# Nanobody swaps against mitochondrial elongation factor Ts

The target is mitochondrial elongation factor Ts (tsfm) from Dictyostelium discoideum.

Target sequence: PTELVVQLRKKTQSPVQECKKALQASNNDMDGAIKWLLEKGKATAEKLKSRVSAEGIISVLVDSGSGKAVILEMNSETDFVSRGDIFRNLARDISKATLSNPISGGKLAENGILELDPTQVENIYPIKINITNEDGVAEEMTIKDSIVRIVSKLRENIVIRRASFIQPLNNNNNNSKSYISSYAHDSTSEKKDVGRLGSIVQFEYQGDCNNMNSLKEFANQLAIHIVSNSPSVVTVNDIPSSVLEECKNNNKNPESLYDDMVLYEQSYMYSPDHSVKQYLEILSEKLGIKNLSVKTFRRYAIGETAERV

Starting nanobody, numbered sequentially along the chain: QLQLVESGGGLVQAGGSMRLSCAASGTFSEYAMGWHRQAPGKQRELVARIMSGSTDYDDSVKGRFTISRDNTKNTVYLQMNSLKVEDTAVYYCAAGEWFGYDSGYEYDYWGQGTQVTVSS

Predicted structure:
């Protein structure tokens, strides 16, 4: 029944041949065929689950109104898939949904970022999201079901590897203002919200900024600096004690870590005669604000946390 | 249901250019499309594939061949430049809803092929 196949395909976004098989298996009962396709998709996703997925994208999204941001890594097996619109649009939809919804099992890091623990990635999956289907109509489904659907179409293992979420500032202690910037490095994208490298950065300051365009420009440039220079902590005091202990055990001066790890100690890419810390001080004075600082940041690169077993 | 018809093949001298076309009988915007070729005595091999936002090429043709598509005309093209004698083959257009690395699933639809002959 050609009409039923067309209807089933639009409803499920499943391949034509699978829709035909589903209708045959279900005696042309549409509800039965939909169930058949869902169970087949789950079986396919499970079969593909063990495949190594080292390609992918980084998706970044900032909601300036709520003071929130997300950076998310989603992986595929090949770059053909990860460059494709189906894959990238799924990552954008997931990022949008997770930005608005608390996730279970996330861990608040010392720097105030809510992190999805890599060993508990499935906890993000129960969140229901709105996905725009091929007809432009929003459909509500879980992240897991959306991935199962796309895996069934793309025939590659797809995983959410990790995500980090910037939370709004806590205003209880001062009248701090916040600004968040992001950057995604993508040589072929028309949008700058997905790429192979990315960062999100939260700034804090007090007072009234006399030139918000300059602050925004700097914030965007620092996000680029973070992608390019790969810091892991904001200040020297943020260096984990385990890293310092390892440095001592190898008879190395801890200051050897600064250029590699500490954002504030790095030469600022857009003003190399200044450290990032020095430039923040200069800009704070120029903008008429106080204590312009980086509250937190995250940097992701595709494959830097690839599965080990 | 989807029918694919290739055209544009023929005889060309080495170093020359040729453009193949694949017309589809219906809308294919939701399909991955590909060109495959089969030289005499060899297995059919992928030459190029395209989906929304992404293209991919066999190493032997990178930089010389370009795949493109026009969804308004339901047509996929293969622009072949700097042709070599080893490019001689029957070229097939294919369409499928299976886009991934694991090509164990065959494309759903195939054309009848168009001969490309590159003379020295």
């Amino acid at each position: 029944p050609t009409e039923l196949v067309v209807q089933l395909r639009k409803k499920t976004q499943s391949p034509v041949q699978e829709c035909k098989k589903a209708l045959q298996a279900s005696n042309n009962d549409m509800d039965g065929a939909i169930k058949w396709l869902l169970e087949k998709g789950k079986a396919t996703a499970e079969k593909l689950k063990s495949r190594v997925s080292a390609e992918g994208i980084i998706s970044v999204l900032v909601d300036s109104g709520s003071g929130k941001a997300v950076i998310l890594e989603m992986n595929s097996e090949t770059d053909f898939v990860s460059r494709g619109d189906i894959f990238r649009n799924l990552a954008r939809d997931i990022s949008k949904a997770t930005l608005s919804n608390p996730i279970s099992g996330g861990k608040l890091a010392e720097n105030g970022i809510l992190e999805l623990d890599p060993t508990q990635v499935e906890n993000i999956y129960p969140i229901k999201i709105n996905i725009t289907n091929e007809d432009g109509v929003a459909e509500e489904m879980t992240i897991k079901d959306s991935i199962v659907r796309i895996v069934s179409k793309l025939r590659e293992n797809i995983v959410i590897r990790r995500a980090s979420f910037i939370q709004p500032l806590n205003n209880n202690n001062n009248n701090s203002k916040s600004y968040i910037s992001s950057y995604a490095h993508d040589s072929t994208s028309e949008k700058k919200d997905v790429g192979r490298l990315g960062s999100i950065v939260q700034f804090e300051y007090q007072g009234d900024c006399n030139n918000m365009n300059s602050l925004k420009e700097f914030a965007n440039q620092l996000a680029i600096h973070i992608v390019s220079n790969s810091p892991s902590v904001v200040t020297v005091n943020d260096i984990p004690s385990s890293v310092l202990e390892e440095c001592k055990n190898n008879n190395k001066n801890p200051e050897s870590l600064y250029d590699d790890m500490v954002l504030y100690e790095q030469s600022y890419m857009y003003s190399p005669d200044h450290s990032v810390k020095q430039y923040l001080e200069i800009l704070s004075e120029k903008l008429g604000i106080k204590n312009l600082s980086v509250k937190t940041f995250r940097r992701y690169a595709i494959g830097e946390t690839a599965e080990r077993v | 249901q989807l029918q694919l018809v290739e055209s544009g093949g023929g005889l060309v001298q080495a170093g020359g250019s040729m453009r193949l076309s694949c017309a589809a009988s219906g809308t294919f915007s939701e399909y991955a499309m590909g060109w495959h070729r089969q030289a005499p005595g060899k297995q059919r091999e992928l030459v190029a594939r395209i989906m929304s936002g992404s293209t991919d090429y066999d190493d032997s043709v990178k930089g010389r061949f370009t795949i493109s598509r026009d969804n308004t005309k339901n047509t996929v093209y293969l622009q072949m430049n700097s042709l070599k004698v080893e490019d001689t083959a029957v070229y097939y257009c294919a369409a499928g809803e299976w886009f991934g690395y694991d090509s164990g699933y065959e494309y759903d639809y195939w054309g009848q092929g168009t001969q490309v002959t590159v003379s020295s």

Every structure and outcome here is a computed prediction, unconfirmed by experiment.

## 1. What does E97L do in the binder's CDR3?

The variant performs about as well as the starting design, which remains the incumbent. E97 forms a salt bridge with target R9, rests against P15 and hydrogen-bonds to the V16 backbone. Leucine cannot make those polar bonds, and instead lies against target R9, Q13 and K153. Binder Y31 gains a hydrogen bond to R9, which may offset the loss.

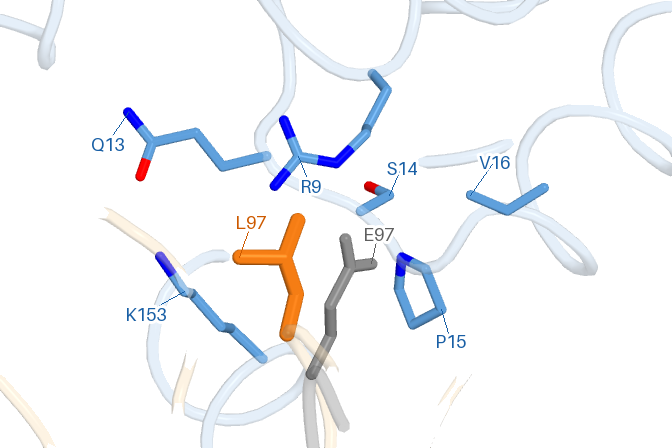
E97L, with the old side chain in gray, the new one in orange, and target residues including R9, Q13, P15 and K153 in blue. These views use one predicted model apiece and draw its polar contacts as dashes; the discussion ignores those that don't recur across predictions.

## 2. What happens when W98Y/Y105W exchanges two CDR3 aromatics?

This pair outperforms the incumbent in silico and is carried forward. Y98 keeps tryptophan's contacts with target P15 and R155, gives up E18 and adds a hydrogen bond to R155. W105 loses tyrosine's contact with R155 and finds no lasting partner. The new hydrogen bond may help, but the two swaps are not tested separately.

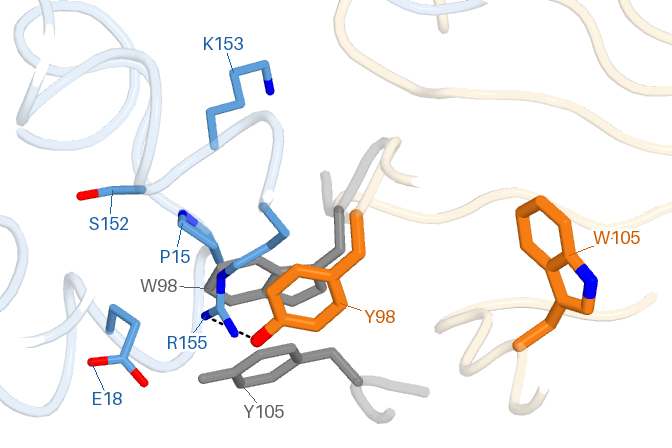
W98Y/Y105W beside target P15, E18 and R155.

## 3. How does Y31Q/F99N/G100R fare across CDR1 and CDR3?

It underperforms severely in silico and is discarded. In the incumbent, F99 sits against target K153 and L154, while Y31 grazes target R9 and G100 grazes L154. The variant cannot be placed reliably, so its contacts are unknown. Losing two aromatic rings could hurt, as could replacing a flexible glycine with a long, charged arginine.

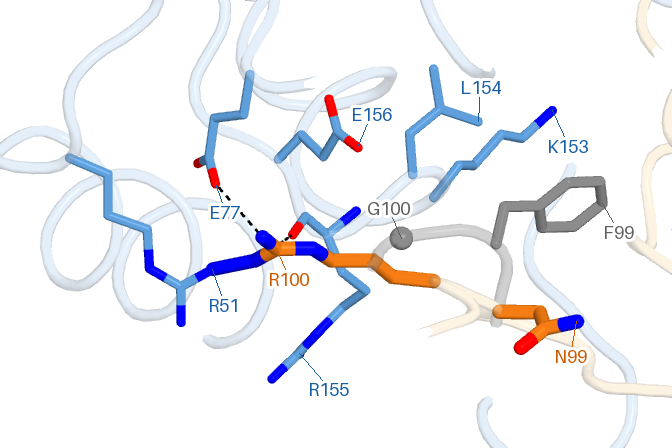
F99N and G100R, with target residues including K153, L154, R155 and E156.

## 4. What comes of M51Y/W105Y in CDR2 and CDR3?

The variant underperforms in silico, so the incumbent stays. M51 touches target F80 and V81, whereas Y51 reaches F80, I86, K153 and L154 and hydrogen-bonds to K153. Binder S52 trades a hydrogen bond to the target D85 side chain for bonds to the D85 and I86 backbone. Binder position 105 has no stable contact either way. These seemingly richer contacts do not explain the decline.

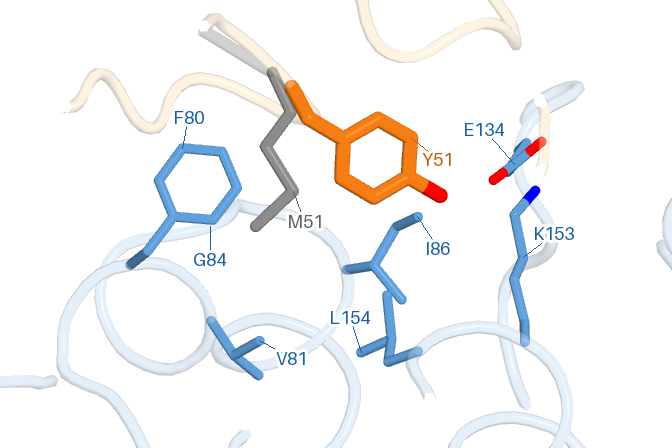
M51Y among target F80, V81, I86, K153 and L154.

## 5. How does CDR2 respond to R49L/G53K/T55E?

In silico, the variant underperforms by a wide margin and is dropped. In the incumbent, R49 leans on target F80, G53 skims target R83, G84 and D85, and the T55 backbone hydrogen-bonds to R83. No trustworthy arrangement emerges after the swaps. Lysine may crowd a turn that suits glycine, though any of the three could be responsible.

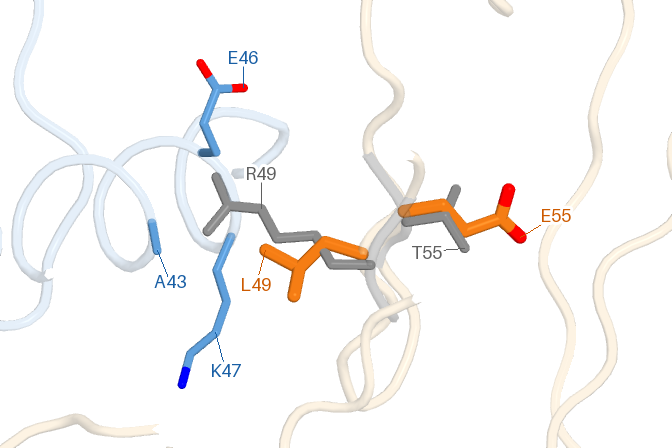
R49L and T55E, with the old binder overlaid on the new pose and target A43, E46 and K47 drawn.

## 6. What is the effect of M51Y/F99V/W105Y?

The combination outperforms the incumbent in silico and replaces it. The binder shifts, with Y51 settling against target F80 and I86 in place of methionine's F80 and V81. V99 only brushes target R155, giving up phenylalanine's contacts with K153 and L154, and Y105 has no steady partner. Binder S52 turns from the target D85 side chain to the D85 and I86 backbone, while binder R49 leaves F80.

Only F99V separates this variant from variant 4, so it makes the difference in this background. Perhaps two large rings at binder positions 51 and 99 compete for the surface around target K153 and L154.

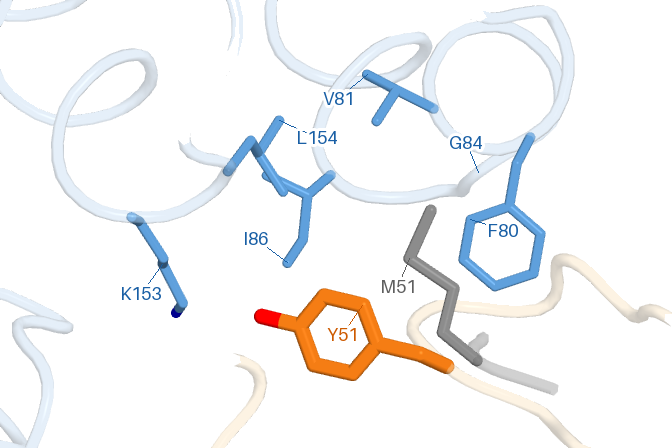
M51Y with target F80, I86, K153 and L154 nearby.

## 7. Does E30D in CDR1 make a difference?

It makes little difference in silico, and the incumbent keeps E30. Glutamate forms a salt bridge with target K153. The shorter aspartate keeps that bridge and adds one to target R9, while binder E97 loses touch with target V16. Either acid appears to suit these positively charged neighbours.

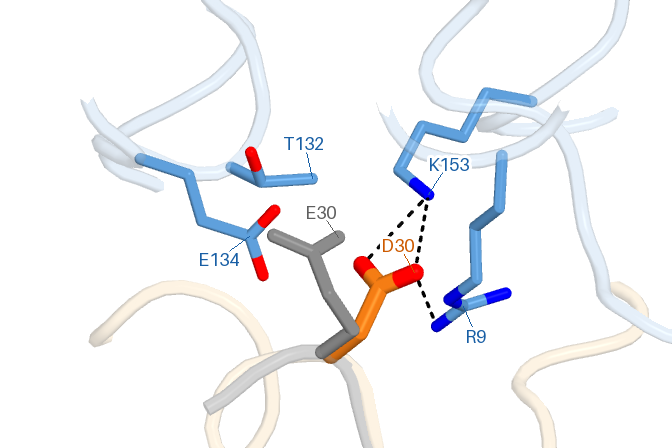
E30D near target R9, T132, E134 and K153.

## 8. What does Y105W do on its own?

It underperforms heavily in silico and is not kept. Y105 has no persistent target contact, yet with tryptophan there the complex cannot be modelled with confidence. The contacts offer no explanation. Because variant 2 accommodates W105, the cost seems to depend on the surrounding binder residues.

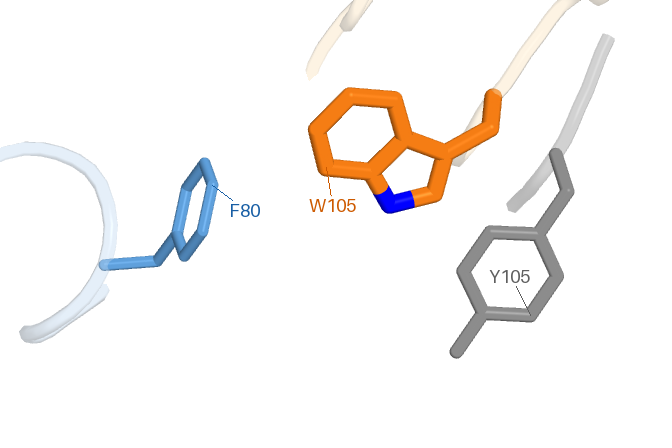
Y105W and target F80, with the old binder superimposed on the new pose.

## 9. Where does Y51F/Y98W/V99M leave the design?

The variant finishes roughly level with the incumbent, which stays. F51 keeps target F80 but exchanges I86 for L154. Like Y98 before it, W98 lies against target F80 and L154, and it adds a hydrogen bond to the L154 backbone. M99, like valine, only grazes target R155. Keeping rings against this hydrophobic patch may matter more than which rings they are.

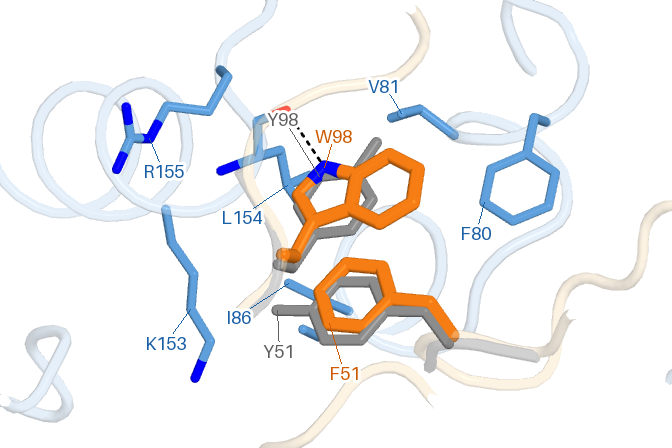
Y51F and Y98W around target F80, I86 and L154.

## 10. How does T27I/A32V/V99M compare?

It slightly outperforms the incumbent in silico, and all three swaps are carried forward. CDR1 positions 27 and 32 make no steady target contact before or after. M99 lightly touches target P15 as well as R155, binder E30 gains target Q13, and binder E97 loses target V16. The small gain could reflect loop shape or methionine's longer reach, but no swap is isolated.

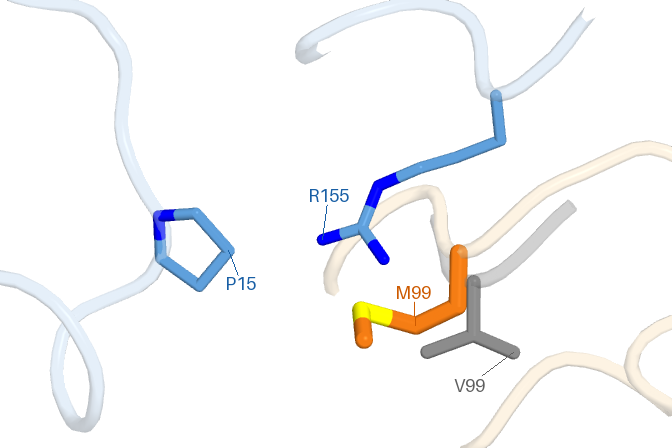
V99M next to target P15 and R155.

## 11. What follows when D102N removes a CDR3 charge?

Performance in silico is essentially unchanged, and D102 stays. Neither side chain holds a target contact, which may explain the tolerance. Elsewhere, binder S29 and E30 gain hydrogen bonds to target N133 and T132, respectively. Binder Y51 loses target I86, and binder E97 loses its salt bridge to target R9.

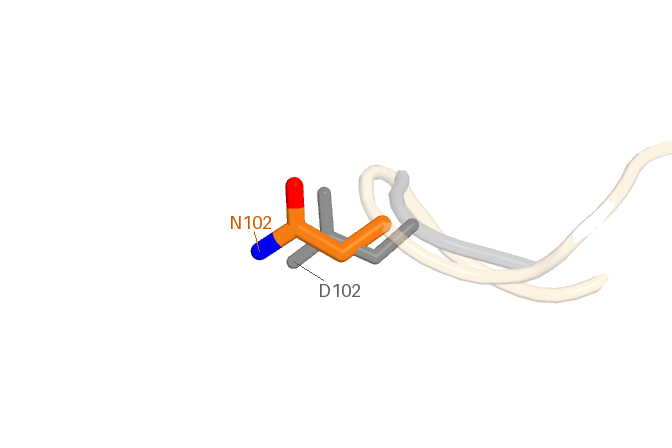
D102N, with no target residue close enough to draw.

## 12. How does E30D behave in the current incumbent?

It again comes out about even and is left aside. E30 touches target Q13, hydrogen-bonds to N133 and pairs with K153. D30 instead lies against target R9 and T132 and forms salt bridges with R9 and K153. Binder E97 loses its own bridge to R9, so the arginine seems simply to change partners.

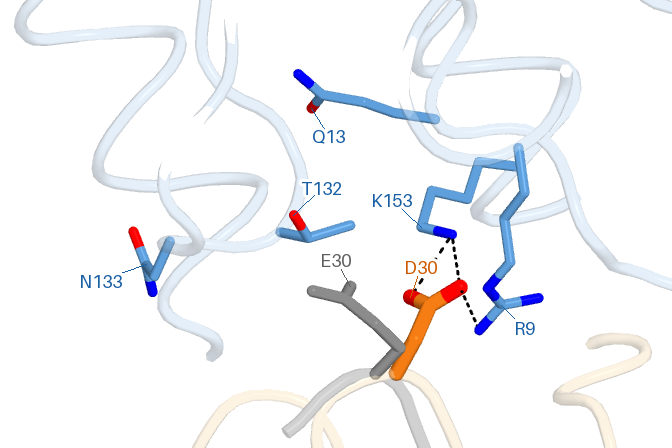
E30D among target R9, Q13, T132, N133 and K153.

## 13. What results from E30D/Y51F/Y105W?

The variant roughly matches the incumbent without displacing it. D30 pairs with target R9 in place of glutamate's partners, and binder E97 loses its R9 bridge. F51 keeps target F80 but loses I86, while W105 reaches F80, which Y105 does not. Compared with variant 8, tryptophan is tolerated here, possibly because of F51, although other positions differ too.

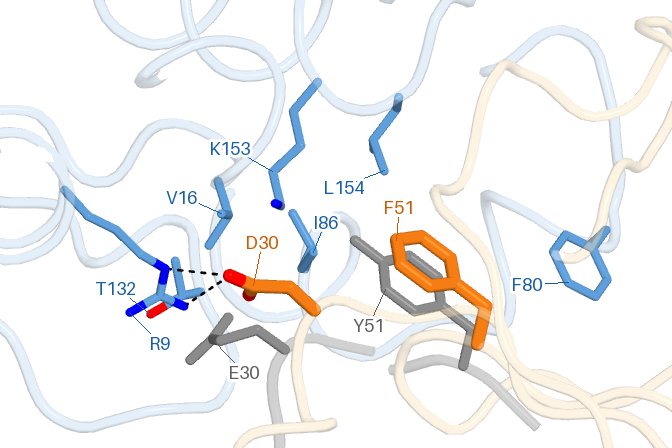
E30D and Y51F, with target residues including R9, F80, I86 and K153.

## 14. What does E97Y/Y105W do in CDR3?

This pair greatly underperforms the incumbent in silico and is discarded. The binder shifts, with Y97 touching target Q13 instead of glutamate's R9 and P15, and W105 meeting target F80. Binder Y51 loses target I86. Binder E30 loses its bridge to target K153 and ends up near target D85, where like charges may repel. Since Y105W alone is costly in variant 8, E97Y cannot be singled out.

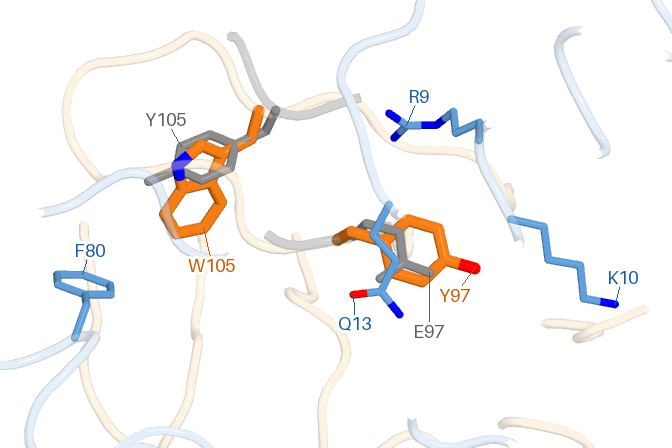
E97Y/Y105W, with the old binder overlaid on the new pose and target R9, K10, Q13 and F80 drawn.

## What does this target want from a binder?

The overall best is variant 10, which carries T27I/A32V/M51Y/W98Y/F99M relative to the start. It far outperforms the starting design in silico, and its interface is predicted with moderate confidence.

Final sequence: QLQLVESGGGLVQAGGSMRLSCAASGIFSEYVMGWHRQAPGKQRELVARIYSGSTDYDDSVKGRFTISRDNTKNTVYLQMNSLKVEDTAVYYCAAGEYMGYDSGYEYDYWGQGTQVTVSS

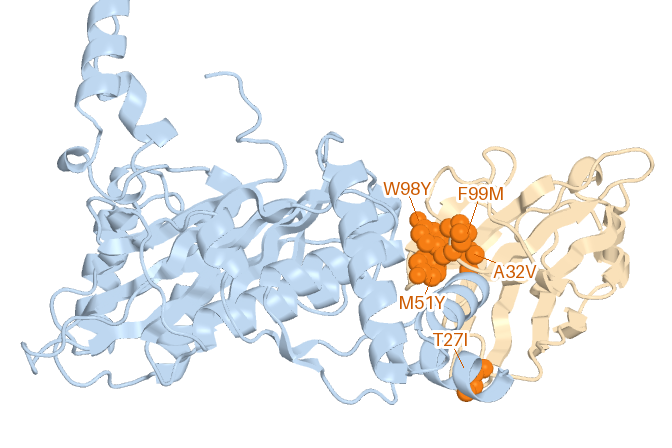
The whole final complex, with the target in pale blue, the binder in pale orange and side chains that differ from the start as orange spheres.

The predictions favor a binder that surrounds target F80 with aromatic side chains. Binder Y51, Y98 and Y101 all meet it, extending to target I86, L154 and T78, respectively. Phenylalanine at 51 and tryptophan at 98 are tolerated in the combinations tried. Alongside Y51, position 99 fares better as valine or methionine than as phenylalanine.

Polar contacts border this patch. Binder S52, S54 and the T55 backbone hydrogen-bond along the target stretch from F80 to I86. Binder position 30 accepts either acid near target K153 and R9, while the salt bridge from binder E97 to R9 appears dispensable.

The predictions disfavor R49L/G53K/T55E, Y31Q/F99N/G100R and E97Y/Y105W as groups. They also argue against tryptophan at binder position 105 alongside Y51, since both variants with that pairing fall far behind.